# Nanobody substitutions at a tryptophan-bearing site on Csx16

A tryptophan on a β-strand was the landmark of this site on the target, the CRISPR-associated protein Csx16 from Betaproteobacteria. The site also included a helix and a strand with backbone groups available for hydrogen bonding.

Target sequence: MKTYLITRHPGAVAWFQQQGIQIDQHLPHLNAAQIAPQDKVYGSLPIHLAAQICAIGAEYWHLSLDMPPQLRGQELSATQLNTINARLERFVVTSP

Starting nanobody: QVQLVETGGGLVQAGGSLRLSCAASGRTFRIKNMAWFRQAPGTEREFVALINWDGSTNYADSVKGRFVISRDNDKNMAYLQMNSLKSEDTAIYYCGARGFYVRGGPEDERLFNYWGQGTQVTVSS

Co-folded model of the target and the binder:
């Protein structure tokens, strides 16, 4: 079982480091061929990629934010992410 | 930057009670969740109970109705009141803490980055 962080956002990388969360590999883009059943994937992925991870039998953990409209599109630091309630939420995503 | 110390372990007869304490020190403002895990010889650490900063709780099925977790945020303490103890409760009990909230999944030792050294609880029949 391996733990992946999938993000291109430096503030998100810093946030995971600041929290001390164990990450085996950080990647800027998902490579679904690397993901095995029972792996953990942290990120802020589009819904169809989250579904693909879940279909493999891996866990998808979303970095959830309470993003106010005035901050949309901005690169946020780890400290700023904490101020907008950065948290980890597990989702099970399926396609019909 | 956060240190956790457990106290209150010991030997107790089946049916008895113990109260465990966990004192946090250091950069305690970083703590969002505190939890108890336990480990018997030859097993992995198993989740026992968790308490959020707001006082809400979660329990493993094996301890529901018998154990009560609580915390004192002003003193940076967490407590585990263990009632109706069984021999199966014999283990080293570890206090854990983390600086972020988690939702939607089972509690797992890998979601905690601060740990105490553990306190032994032995329940005799």

The nanobody met target Trp61 and its surroundings through CDR3, the loop in which every substitution lay. Residues are numbered sequentially along each chain, not by an antibody scheme. All structures and outcomes came from a predictive model, and real binding may differ. Each mutant was made from and compared with the best design so far, called the reference.

## 1. F100L

Binder Phe100, which rested against target Trp15, Gln19, Ile21 and Leu88, was changed to leucine. Predicted affinity fell sharply. The mutant could not be placed reliably on the target, so its contacts were unknown. Leucine probably lacked the broad surface with which the ring spanned helix and strand.

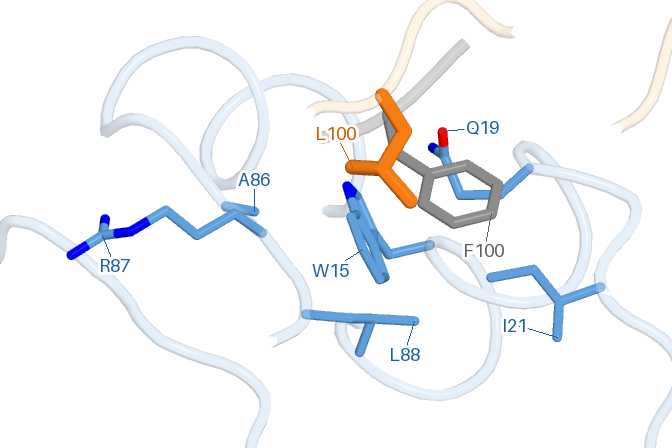
F100L beside target Trp15, Gln19, Ile21 and Leu88, with the old side chain gray, the new one orange and target residues blue. The close-ups each come from a single predicted structure, whose polar contacts are dashed; the text counts only contacts that most of the models share.

## 2. G99T and Y101E

Binder Gly99 only grazed target Gln19, while binder Tyr101 shared a backbone hydrogen bond with target Leu88. With both replaced, the modelled interface improved, and this mutant became the reference.

Thr99 hydrogen-bonded to target Gln19, and Glu101 kept the backbone bond. Binder Arg110 moved away from target Lys40 and bonded to target Thr3, and the backbone of binder Gly105 bonded to target Arg90, although binder Arg103 drew near the like-charged target Arg87. The added hydrogen bonds may have helped, but neither substitution could be credited alone.

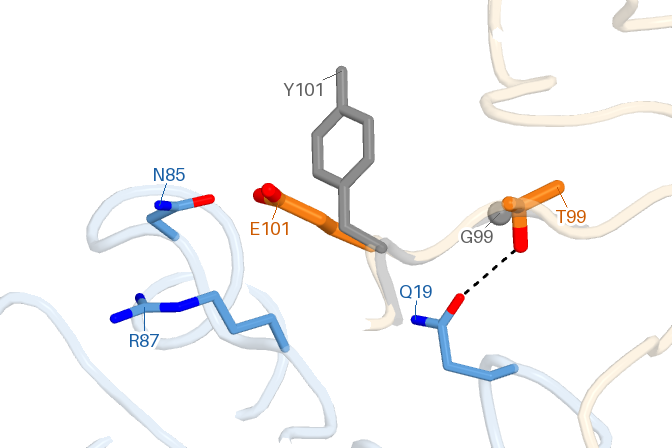
G99T and Y101E with target Gln19, Asn85 and Arg87.

## 3. V102I

Binder Val102 lay against target Trp61. Enlarging it to isoleucine was predicted to be neutral, and valine was kept. Ile102 touched the same ring, suggesting that the extra carbon added little useful packing. Binder Arg110 traded its bond to target Thr3 for one to the backbone of target Gln38, and approached the charge of target Lys40.

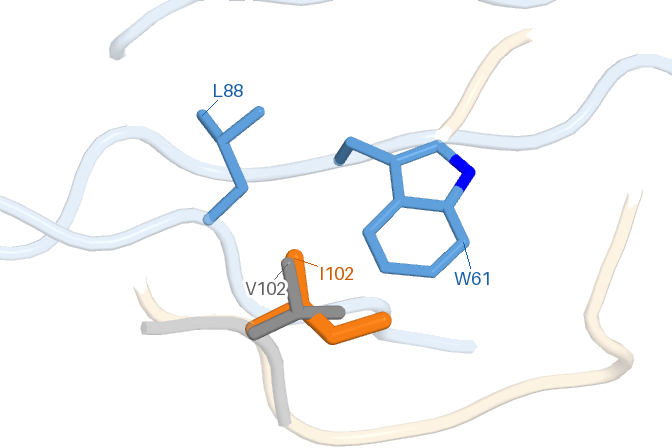
V102I next to target Trp61 and Leu88.

## 4. D108Y

Tyrosine replaced binder Asp108, the salt-bridge partner of target Lys40. Predicted binding was essentially unchanged, so the reference stood. Tyr108 lay against target Lys40, Glu59 and Trp61 and hydrogen-bonded to Glu59. Elsewhere, binder Gly105 lost its bond to target Arg90, and binder Arg110 shifted from target Met1 to Gln22. The new contacts seemed to offset those given up.

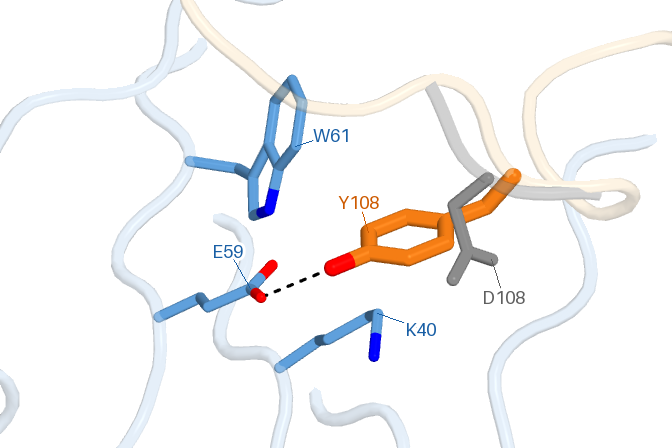
D108Y among target Lys40, Glu59 and Trp61.

## 5. R103D

This substitution reversed the charge of binder Arg103, which paired its backbone with target Leu88 and Arg90, formed a salt bridge while lying against target Glu89, and sat near target Arg87. The modelled interface deteriorated severely, and no dependable binding geometry emerged. A likely cause was the loss of the salt bridge, compounded by repulsion between aspartate and target Glu89.

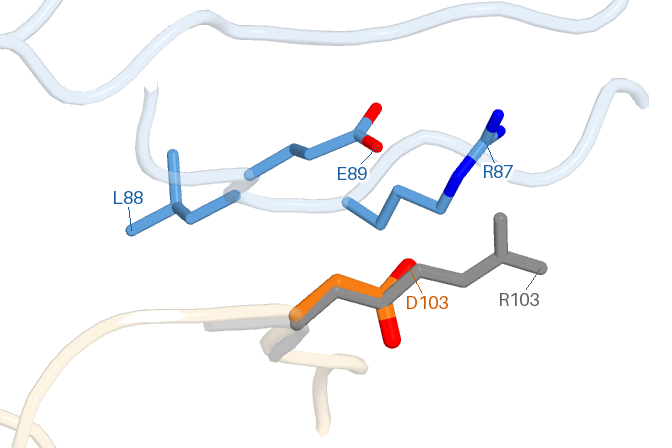
R103D alongside target Arg87, Leu88 and Glu89.

## 6. R110Y and L111I

Binder Arg110 touched target Met1 and Lys40 and hydrogen-bonded to target Thr3, while binder Leu111 leaned on target Trp61. The double substitution was predicted to be deleterious. Both new side chains retained the packing partners, but the Thr3 bond was gone. At target Arg90, a contact from binder Pro106 replaced the bond from binder Gly105. This mutant alone could not show which substitution was responsible.

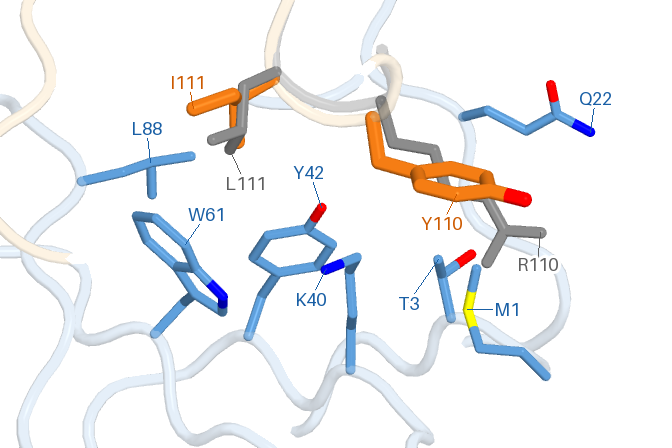
R110Y and L111I with target Met1, Thr3, Lys40 and Trp61.

## 7. L111I

Binder Leu111, in contact with target Trp61, was next changed to isoleucine on its own. Predicted binding was weaker, and the placement of the nanobody was uncertain. Isoleucine is the same size but branches closer to the backbone, so shape probably mattered here. This substitution may also have contributed to the preceding loss, leaving the effect of R110Y unresolved.

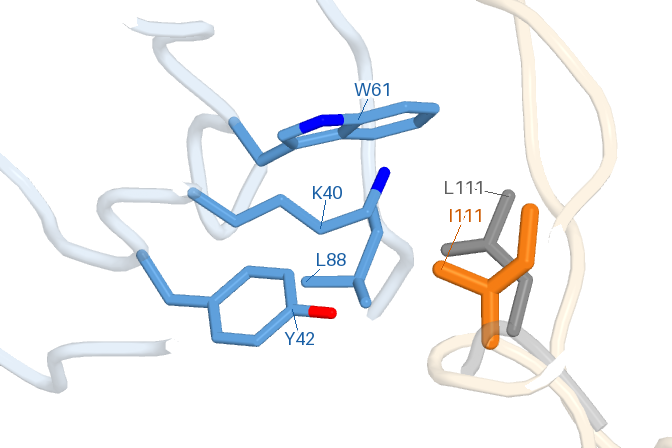
L111I near target Lys40, Tyr42, Trp61 and Leu88.

## 8. L111D

Aspartate took the place of the same binder leucine against target Trp61. Predicted affinity fell, and the model offered no trustworthy arrangement to inspect. A short, charged side chain would be costly to strip of water and was presumably a poor partner for the indole ring, even with target Lys40 nearby.

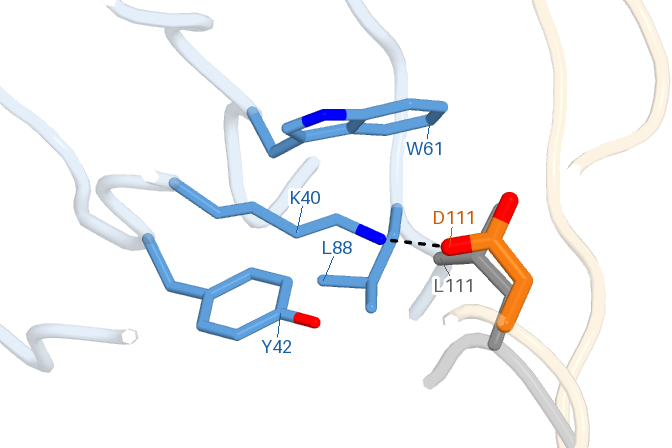
L111D with target Lys40, Tyr42, Trp61 and Leu88.

## 9. N113P

Binder Asn113, which touched target Gln19 and hydrogen-bonded to its backbone, became proline. The modelled interface improved greatly, and the substitution was carried forward.

Pro113 rested against target Gly20 without the former hydrogen bond. Binder Arg110 also lost its bond to target Thr3 and came near the charge of target Lys40, so the polar contacts did not explain the gain. Proline restricts the backbone and may have held CDR3 in a suitable shape, while its ring could fit closely against a residue with no side chain.

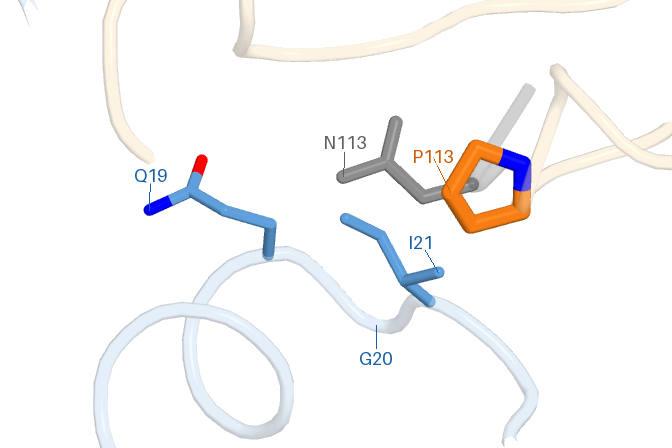
N113P beside target Gln19, Gly20 and Ile21.

## 10. R103Y and L111A

Binder Arg103 lay along target Arg87 and Glu89, with its salt bridge and backbone bonds intact, and binder Leu111 still met target Trp61. Replacing them with tyrosine and alanine weakened predicted binding. Tyr103 preserved the packing and backbone pairing but not the salt bridge. Ala111 made no lasting contact, and binder Arg110 no longer packed against target Lys40. Either the missing charge or the missing hydrophobic contact could have caused the decline.

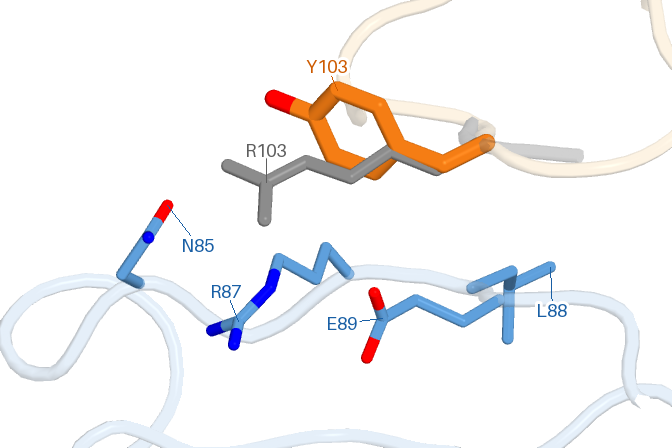
R103Y with target Asn85, Arg87, Leu88 and Glu89.

## 11. V102L and L111F

Binder Val102 and Leu111, both touching target Trp61, were enlarged together. The modelled interface deteriorated. Both new residues still reached the tryptophan, and Phe111 also touched target Lys40 and Tyr42. Binder Arg110 lost its packing against that lysine, while binder Asp108 was no longer close to target Glu59. The added bulk may have displaced the loop, though the two effects were not separated.

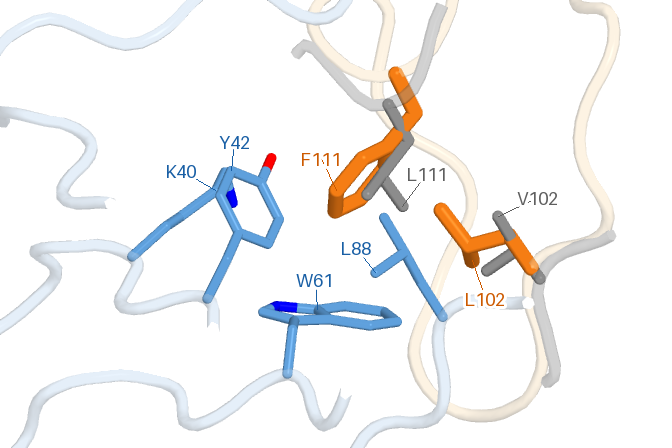
V102L and L111F around target Lys40, Tyr42, Trp61 and Leu88.

## 12. E101Q

Binder Glu101, bonded through its backbone to target Leu88, was exchanged for its uncharged amide counterpart. Predicted affinity rose, making this mutant the reference. Gln101 kept the same bond, and binder Arg103 no longer sat close to the positive charge of target Arg87. Relief of that repulsion may have helped indirectly, since the contacts of position 101 itself offered no explanation.

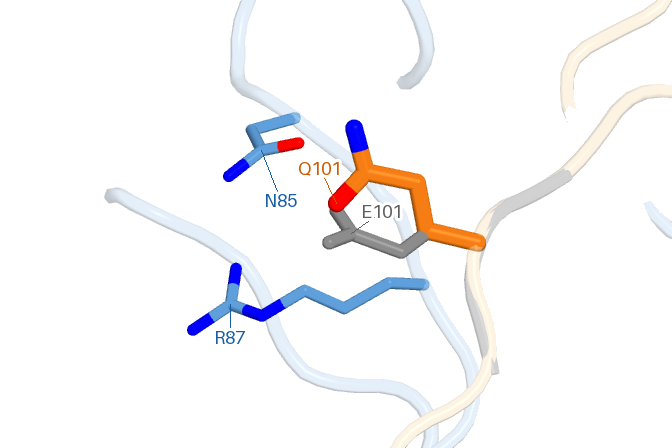
E101Q near target Asn85 and Arg87.

## 13. R103D

The charge reversal was repeated in a binder now carrying Gln101 and Pro113. Here binder Arg103 touched target Glu89 and paired with the backbone of target Leu88 and Arg90. The substitution was predicted to be deleterious, though less so than before.

Asp103 kept those contacts and formed a salt bridge with target Arg87. That attraction apparently did not make up for placing a short acid beside target Glu89. The intervening substitutions may have helped the loop stay in position.

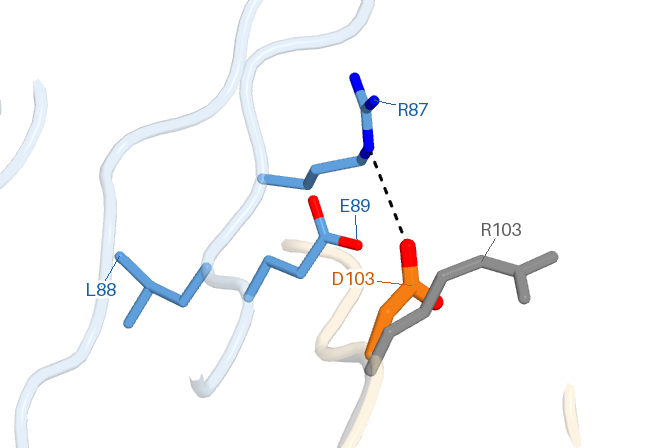
R103D beside target Arg87, Leu88 and Glu89.

## 14. Q101K

Lysine replaced binder Gln101, whose contact was the backbone bond to target Leu88. Predicted affinity held about level, and glutamine stayed. Lys101 kept that bond and added one to target Asn85. A surface hydrogen bond competes with water, which may explain why it brought no clear benefit.

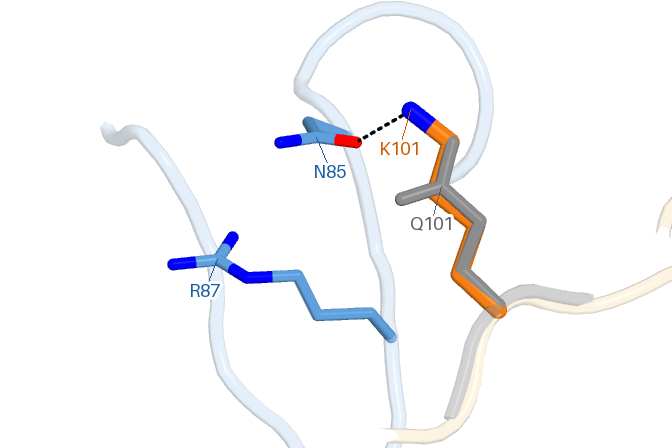
Q101K with target Asn85 and Arg87.

## 15. Q101R

The same binder glutamine, paired with target Leu88, was changed to arginine. The predicted effect was neutral, and the reference was retained. Arg101 made only the backbone bond. The similar results for glutamine, lysine and arginine suggested that this position worked mainly through its main chain.

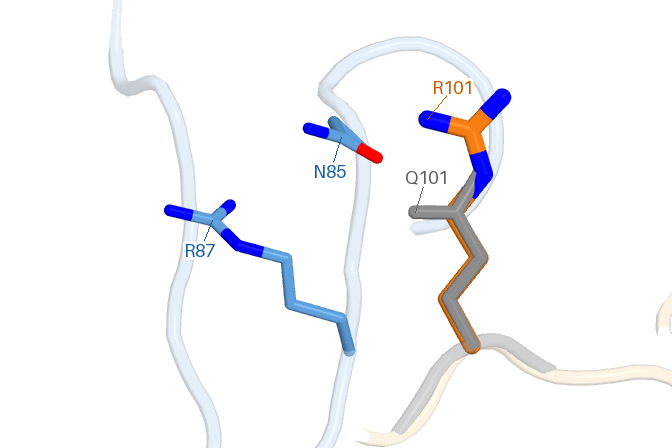
Q101R next to target Asn85 and Arg87.

## 16. D108T

Binder Asp108, which bridged to target Lys40 while lying near the like-charged target Glu59, became threonine. Predicted binding was weaker. Thr108 scarcely reached the lysine. Unlike tyrosine earlier, threonine seemed to surrender the salt bridge without supplying packing in return.

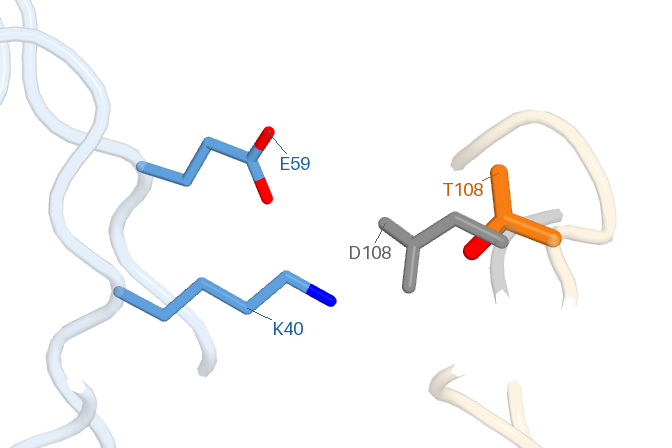
D108T near target Lys40 and Glu59.

## The final design

The best design was mutant 12, which differed from the start by G99T, Y101Q and N113P. Its predicted binding was far stronger than that of the starting nanobody, and its interface was modelled with confidence.

Final sequence: QVQLVETGGGLVQAGGSLRLSCAASGRTFRIKNMAWFRQAPGTEREFVALINWDGSTNYADSVKGRFVISRDNDKNMAYLQMNSLKSEDTAIYYCGARTFQVRGGPEDERLFPYWGQGTQVTVSS

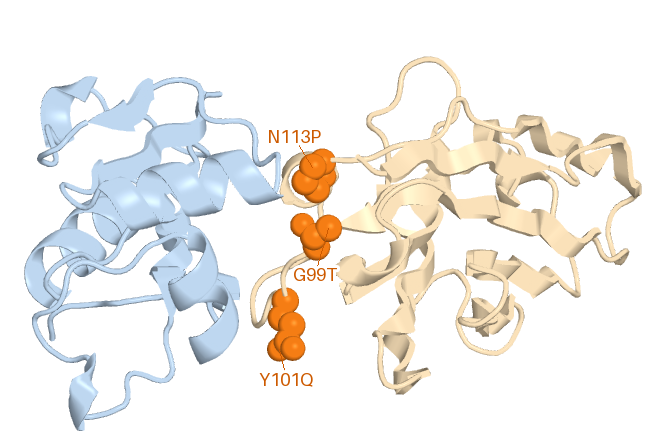
The whole final complex, with the target pale blue, the binder pale orange and the side chains that differ from the start as orange spheres.

## What this target wants from a binder

The predictions favored a CDR3 that paired the backbone of positions 101 and 103 with the target strand at Leu88 and Arg90, supported by closely fitted hydrophobic residues. Binder Phe100 supplied an aromatic ring for the patch around target Trp15. Against target Trp61, binder position 102 accepted valine or isoleucine, and position 111 did best with leucine.

Near target Gln19 and Gly20, the models strongly preferred proline at binder position 113. Binder Thr99 added a hydrogen bond there, though its benefit was never isolated. Elsewhere on the binder, the favored choices were arginine at 103, glutamine or a long basic residue at 101, and a side chain at 108 that engaged target Lys40, by charge as with aspartate or by packing as with tyrosine.

The predictions argued against leucine at binder position 100, aspartate at 103, threonine at 108, isoleucine or aspartate at 111, and enlarging 102 and 111 together. At 101, glutamate was less suitable than glutamine.